Sequence changes in a minibinder against bacterial oligoribonuclease

The target is bacterial oligoribonuclease: MEIDKHKKPTKFLWVDLEMTGLDPEQHVIIEVAAEVTDLEFKTLASYEALIKHDQSVIDRSNEWAAKQHAASGLTERCQAEGRAETEVIHELVGFIQAQFGQEPAVLAGNSIHNDRLFIKKWWPEVDSLLHYRMLDVSSWKVVMQTKYGLNFIKPETHRAFEDIQGSIAELQYYLEWLGKHGSQDR

The starting binder has 66 residues: MILRFTFDTPVGRAYLEFRDRAHAEAEARAQRLLRSGEMTLEEAREEIRELYEELRALGRRLQAAQ

Computed backbone of the complex, before any changes:
């Protein structure tokens, strides 16, 4: 299916990845969550997967990531329940194609550019379905905190599904606040 | 495990209504209590983390029903 780069987005592809570190040249993806919403942030579909890697790959995790994923139990679950990365890529491609068709998928999340770097490195088949622009909630966070003093409360979970719920809720919180106070700018 | 479900069923719509309403209500409550000093930031984060666990559980039940 060919992407129509000129088709206007009608939906967002919310993604969070858990990785073995911060460097896509040295580190790998071990968990993915993806959630599709419309422009009003109503959820249309959801996907998640754990990815199994050889222990030698996991052993090259950076120290901080290894500690966090051991504490959350994610590393153990990936070893026990994780699936082959090629299967996950195939399923995710099919998931995005089913939801977006020829519409390029706008990637959304917090600091989503980091996730995009990993997707470009390891999942080029997924990257080919994505819009060149991204919706980065962390950019919204900067504006809302510095200009309006607005702080959204969410926990650190280090689990992809939970982090997506936080990202969607965070942007909804900011936009709802602006809707209540935005007319004051004029 | 793979979570795949549609939201155009009564169960799917109930999931979305719970997710959207429960999170917004929890955030509003946490913000109010944090401002009044009746709740610490860590307590607020823990309540929202528990909500995320409920959402995952509901999503798994939705997936099993399909």
């Amino acid at each position: 299916m060919e992407i129509d780069k000129h088709k206007k987005p009608t939906k967002f592809l919310w993604v969070d990845l858990e990785m073995t570190g911060l460097d896509p040249e040295q580190h790998v993806i071990i968990e993915v969550a993806a959630e599709v919403t419309d422009l009003e942030f109503k959820t249309l579909a959801s996907y998640e997967a754990l990815i199994k890697h050889d222990q030698s790959v996991i052993d090259r995790s950076n120290e901080w990531a290894a500690k966090q994923h051991a504490a959350s139990g994610l590393t153990e679950r990936c070893q026990a329940e994780g699936r082959a990365e090629t299967e996950v890529i195939h399923e995710l491609v099919g998931f995005i194609q089913a939801q977006f068709g020829q519409e390029p998928a706008v990637l959304a999340g917090n600091s989503i550019h980091n996730d995009r770097l990993f997707i470009k490195k390891w999942w080029p088949e997924v990257d080919s379905l994505l819009h060149y622009r991204m919706l980065d909630v962390s950019s919204w966070k900067v504006v809302m905190q510095t200009k309006y003093g607005l702080n959204f409360i969410k926990p650190e979970t280090h689990r992809a599904f939970e982090d997506i719920q936080g990202s969607i809720a965070e942007l909804q919180y900011y936009l709802e606040w602006l809707g209540k106070h935005g007319s004051q700018d004029r | 495990m793979i979570l795949r479900f549609t939201f155009d069923t009564p169960v799917g719509r109930a999931y979305l209504e719970f997710r959207d309403r429960a999170h917004a209500e929890a955030e509003a409550r946490a913000q109010r209590l944090l401002r009044s000093g009746e709740m610490t930031l860590e307590e607020a984060r823990e309540e929202i983390r528990e909500l995320y666990e409920e959402l995952r559980a509901l999503g798994r039940r939705l997936q099993a029903a399909q």

The target site includes a strand from Leu44 to Leu50, a loop from Phe152 to Arg159, and a helix bearing Phe161 and Glu162. All structures and outcomes here are computed rather than measured, with each mutation's effect inferred from a predicted interface. Every round mutates the best binder so far, called the parent. The first parent is the starting design, which cannot be placed reliably on the target.

Round 1 puts valine in place of Gln31, a residue of the binder's first helix with no assignable contacts. The mutation is predicted to be deleterious. The variant has no reliable pose either, so contacts cannot explain the loss.

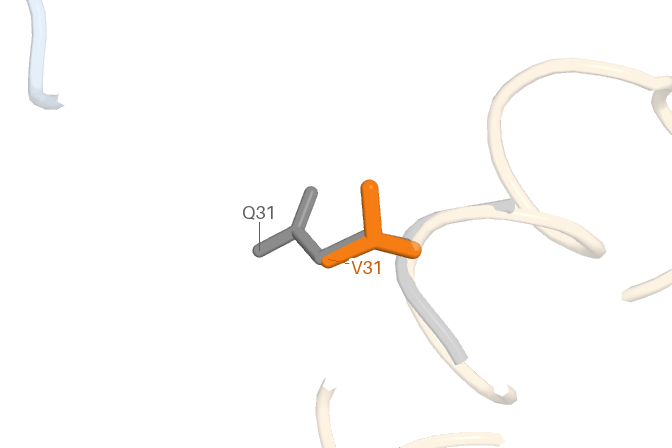
Valine in place of Gln31, with the old side chain gray and the new one orange; target residues, blue in close-ups, are too distant to appear here. The close-ups each come from a single predicted structure, whose polar contacts are dashed; only those that persist from model to model count as bonds in the text.

Round 2 tries arginine in place of Tyr15 in the first helix and serine in place of Ile48 in the second, neither with known partners. The pair is computed to be unfavorable. Placement remains uncertain, leaving the cause open.

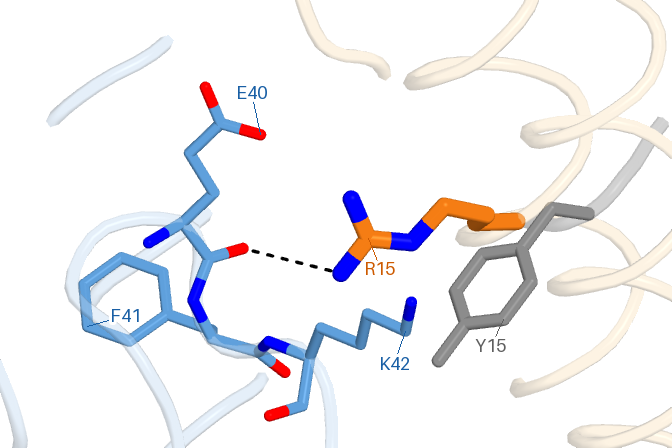
Arginine in place of Tyr15, with target Glu40, Phe41 and Lys42.

Round 3 places methionine at Glu27, another first-helix position without defined contacts. Predicted affinity increases greatly, and this variant becomes the parent. The binder now has a definite pose, with Met27 against target Lys154 and Pro155. A flexible, nonpolar side chain probably suits the proline ring and the lysine's carbon chain better than a carboxylate does.

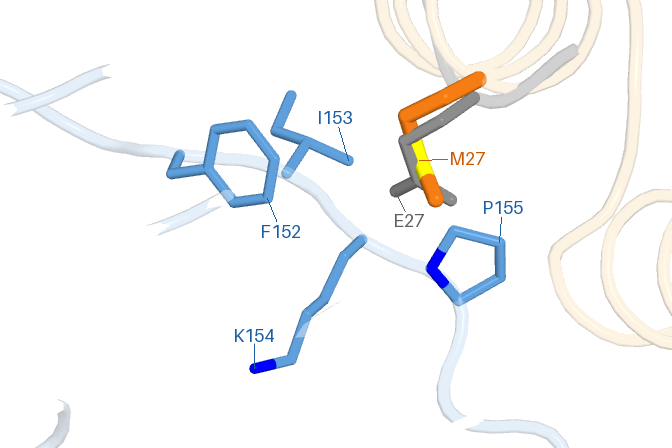
Methionine in place of Glu27, with the target loop from Phe152 to Pro155.

Round 4 puts glycine in place of Tyr52, which reaches from the second helix to target Phe161, Glu162 and Gln165. The result is a large predicted gain, and it is carried forward. Gly52 only grazes Glu162, but binder Met27 and Gln31 now meet target Phe152, while binder Arg35 trades target Ile153 for a hydrogen bond to Tyr173. Glycine usually destabilizes helices, so the likely benefit is that removing the ring lets the binder seat better.

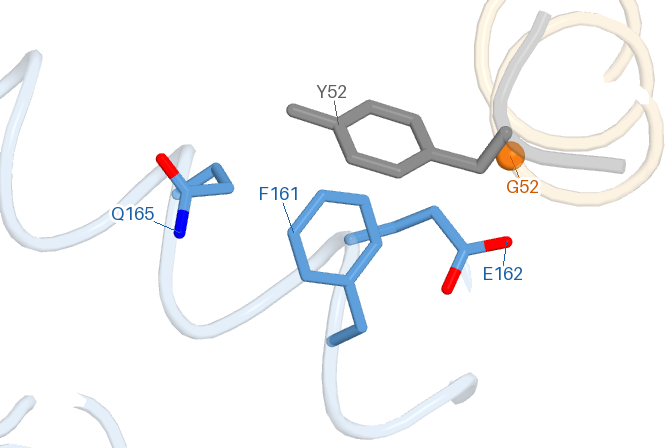
Glycine in place of Tyr52, with target Phe161, Glu162 and Gln165.

Round 5 tests serine in place of Ile2, which rests on target Tyr47 and Arg83 from the binder's strand. This is predicted to be neutral, and the parent stays. Ser2 still touches Tyr47 and hydrogen-bonds to target Arg83 and Glu91, perhaps offsetting the lost nonpolar surface.

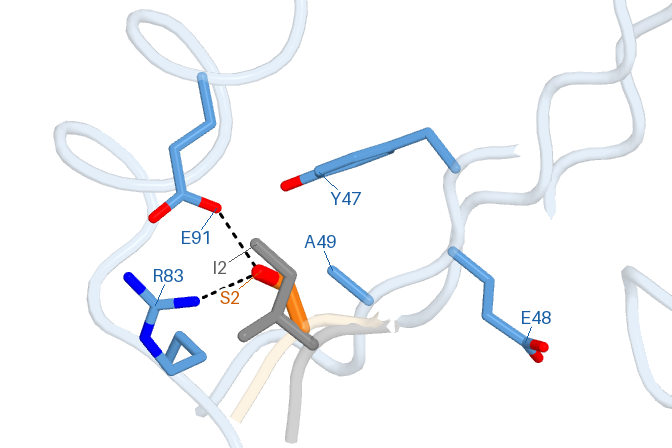
Serine in place of Ile2, with target Tyr47, Arg83 and Glu91.

Round 6 introduces proline in place of Arg60, a second-helix residue that forms a salt bridge with target Glu81 and lies near Arg77. The variant is predicted to bind much worse. Pro60 makes no stable target contact. The lost bridge may matter, and proline, lacking a backbone amide hydrogen, probably also distorts the helix.

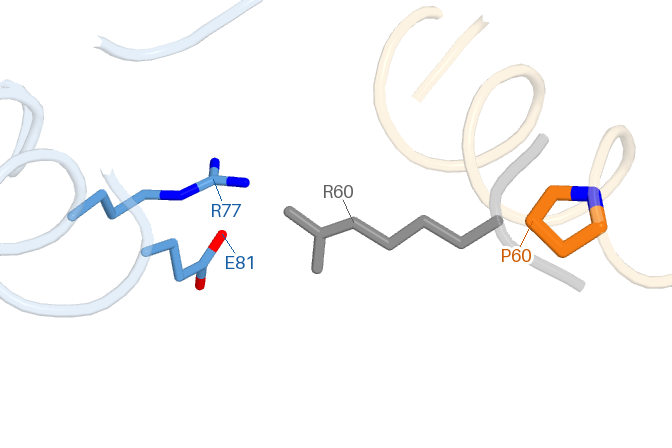
Proline in place of Arg60, with target Arg77 and Glu81.

Round 7 combines arginine in place of Ile2 with tyrosine in place of Leu3. Ile2 touches target Tyr47 and Arg83, while Leu3 lies against target Glu48 and shares a backbone hydrogen bond with it. A large predicted loss follows. Arg2 forms a salt bridge with target Glu91, but Tyr3 disengages, and binder Met1 loses its backbone bond to target Leu50. The strand pairing seems to fray, though neither mutation can be blamed alone.

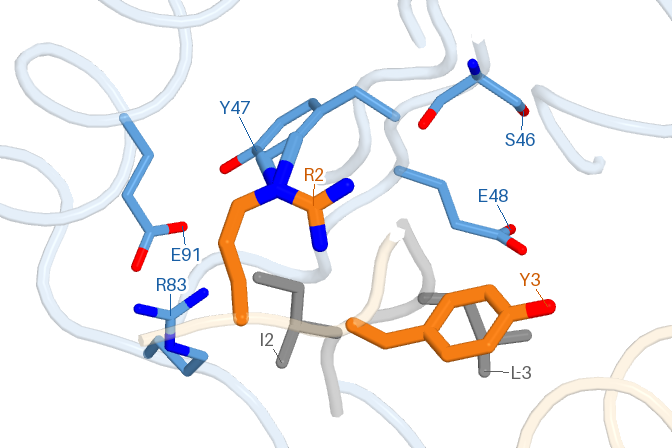
Arginine in place of Ile2 and tyrosine in place of Leu3, with target Tyr47, Glu48 and Glu91.

Round 8 returns to serine in place of Ile2, beside target Tyr47 and Arg83, and adds valine in place of Phe7, a loop residue touching target Lys42 and Leu44. The combination is predicted to be beneficial, and both mutations are kept. Ser2 meets target Ala49 and hydrogen-bonds to Arg83. Val7 gives up Lys42 but retains the packing and backbone bond with Leu44. Since serine alone is neutral in the same parent, valine appears to make the difference, at least alongside Ser2, perhaps because its branched shape favors an extended backbone.

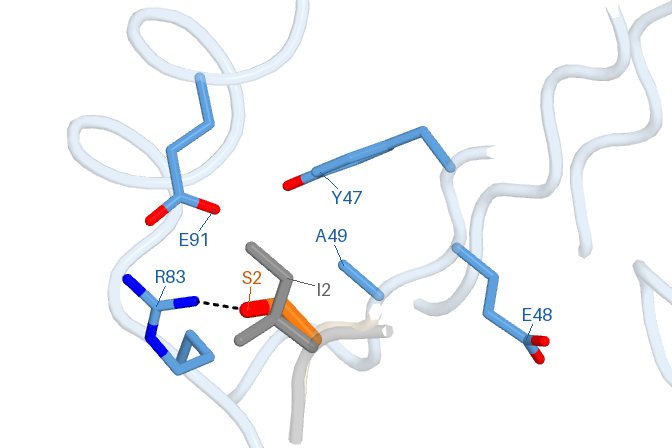
Serine in place of Ile2, with target Tyr47, Ala49 and Arg83.

Round 9 puts phenylalanine in place of Met27, now nestled against target Phe152 and Pro155. Predicted affinity decreases sharply, and the binder can no longer be placed with confidence. A rigid ring may not fit where methionine can bend.

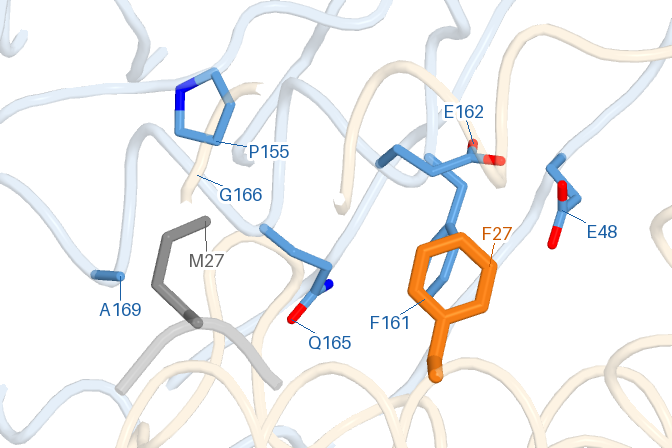
Phenylalanine in place of Met27, overlaid on the parent's pose, with target Pro155, Gln165 and Ala169.

Round 10 pairs arginine in place of Val7, beside target Leu44, with methionine in place of His23, which touches target Gln165 from the first helix. Predicted affinity is essentially unchanged, so neither is kept. Arg7 preserves the Leu44 backbone bond but approaches the target's positively charged Lys42. Met23 adds target Phe161, while binder Met27 shifts from the target's loop to its helix. Gains and losses may cancel.

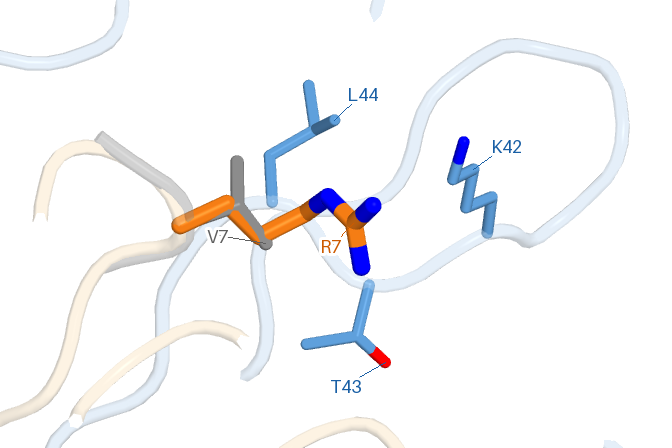
Arginine in place of Val7, with target Lys42, Thr43 and Leu44.

Round 11 tries aspartate in place of Glu53, a second-helix residue salt-bridged to target Arg77 and Arg159. The effect is computed to be neutral, and Glu53 stays. Asp53 keeps both bridges, suggesting that charge matters more here than length.

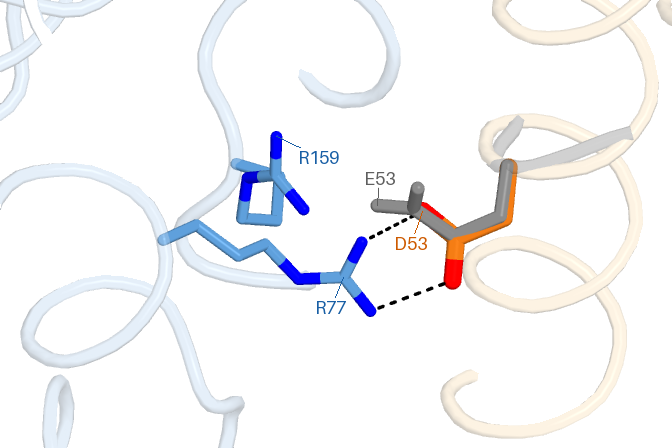
Aspartate in place of Glu53, with target Arg77 and Arg159.

Round 12 brings leucine in place of Thr6 in the strand and tryptophan in place of Leu16 in the first helix. Thr6 brushes target Leu44, Ala45 and Gln99, and Leu16 rests on target Thr43. Together they are computed to be strongly unfavorable. Trp16 still meets Thr43, but Leu6 has no lasting partner, the pose shifts, and binder Met1 loses its backbone bonds to target Leu50 and Glu81. Added bulk at either position could be responsible.

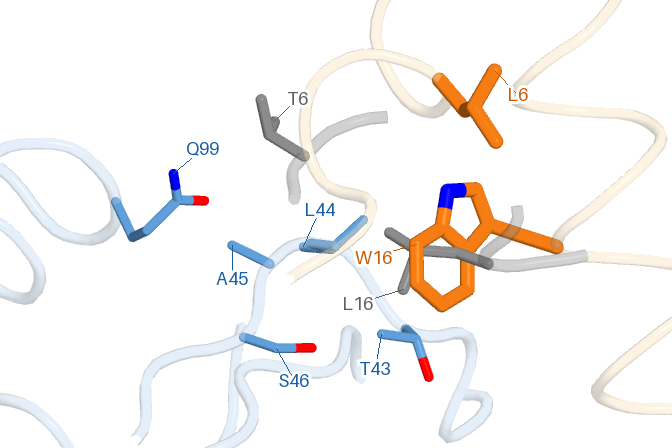
Leucine in place of Thr6 and tryptophan in place of Leu16, with target Thr43, Leu44, Ala45 and Gln99.

Round 13 puts lysine in place of Leu16, next to target Thr43, and leucine in place of Arg49, a second-helix residue that touches target Ser72 and hydrogen-bonds to the Thr157 backbone. The variant is predicted to bind worse. Lys16 keeps Thr43, and Leu49 touches target Thr157 and Arg159 without the hydrogen bond. Binder Met1 also lets go of target Leu50. Either loss may contribute, and the two mutations' effects cannot be separated.

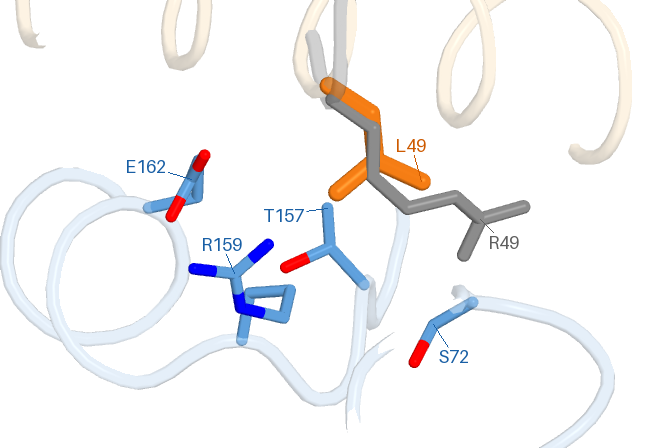
Leucine in place of Arg49, with target Ser72, Thr157 and Arg159.

Round 14 tests valine in place of Arg19. From the first helix, this arginine forms a salt bridge with target Glu35, hydrogen-bonds to Ser46 and lies against Phe161. The mutation is predicted to be highly deleterious, and no reliable pose remains. Valine presumably lacks both the reach and the charge to join these parts of the target.

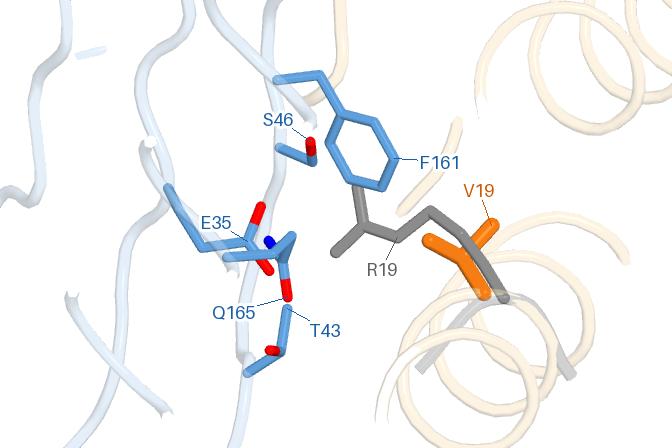
Valine in place of Arg19, overlaid on the parent's pose, with target Glu35, Ser46 and Phe161.

Round 15 puts tyrosine in place of both Gly52, which skims target Glu162, and Arg60, which pairs with target Glu81. The outcome is a predicted loss. Tyr52 again meets target Phe161, Glu162 and Gln165, while Tyr60 finds no consistent partner. Renewed crowding and the missing salt bridge would agree with rounds 4 and 6, though their shares are unknown.

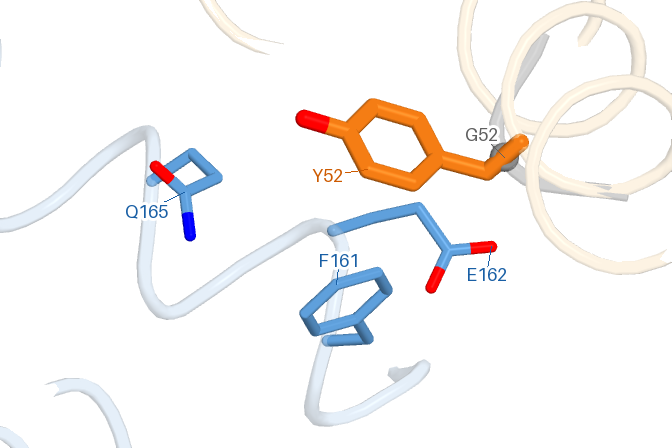
Tyrosine in place of Gly52, with target Phe161, Glu162 and Gln165.

The best design overall comes from round 8. It carries Ser2, Val7, Met27 and Gly52, and is predicted to bind far better than the start.

Its sequence is: MSLRFTVDTPVGRAYLEFRDRAHAEAMARAQRLLRSGEMTLEEAREEIRELGEELRALGRRLQAAQ

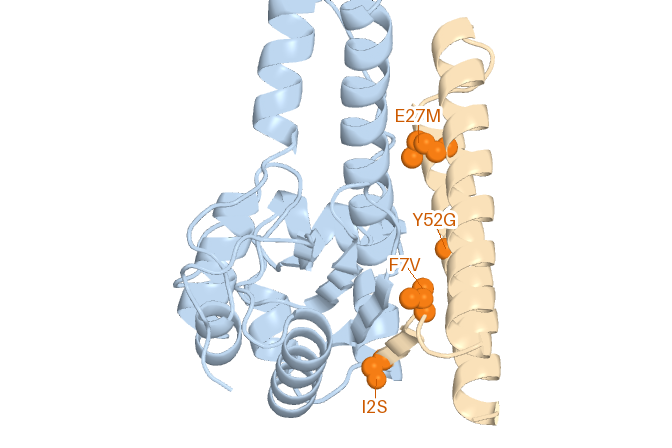
The final complex, with the target pale blue, the binder pale orange and the side chains that differ from the start as orange spheres.

The predictions favor a binder that pairs with the target's Leu44 to Leu50 strand through backbone bonds from positions 1, 3, 5 and 7. Binder position 2 accepts serine or isoleucine, and valine is preferred to phenylalanine at 7. On the binder's helices, the clearest preferences are flexible methionine at 27 against target Phe152 and Pro155, minimal bulk at 52, and arginine at 19 facing target Glu35. Either acid serves at binder position 53, opposite target Arg77 and Arg159, and the binder's Arg49 and Arg60 appear worth keeping, on less direct evidence.

The predictions argue against aromatic rings at binder positions 27 and 52, a short nonpolar residue at 19, proline at 60, and bulky combinations that loosen the strand pairing.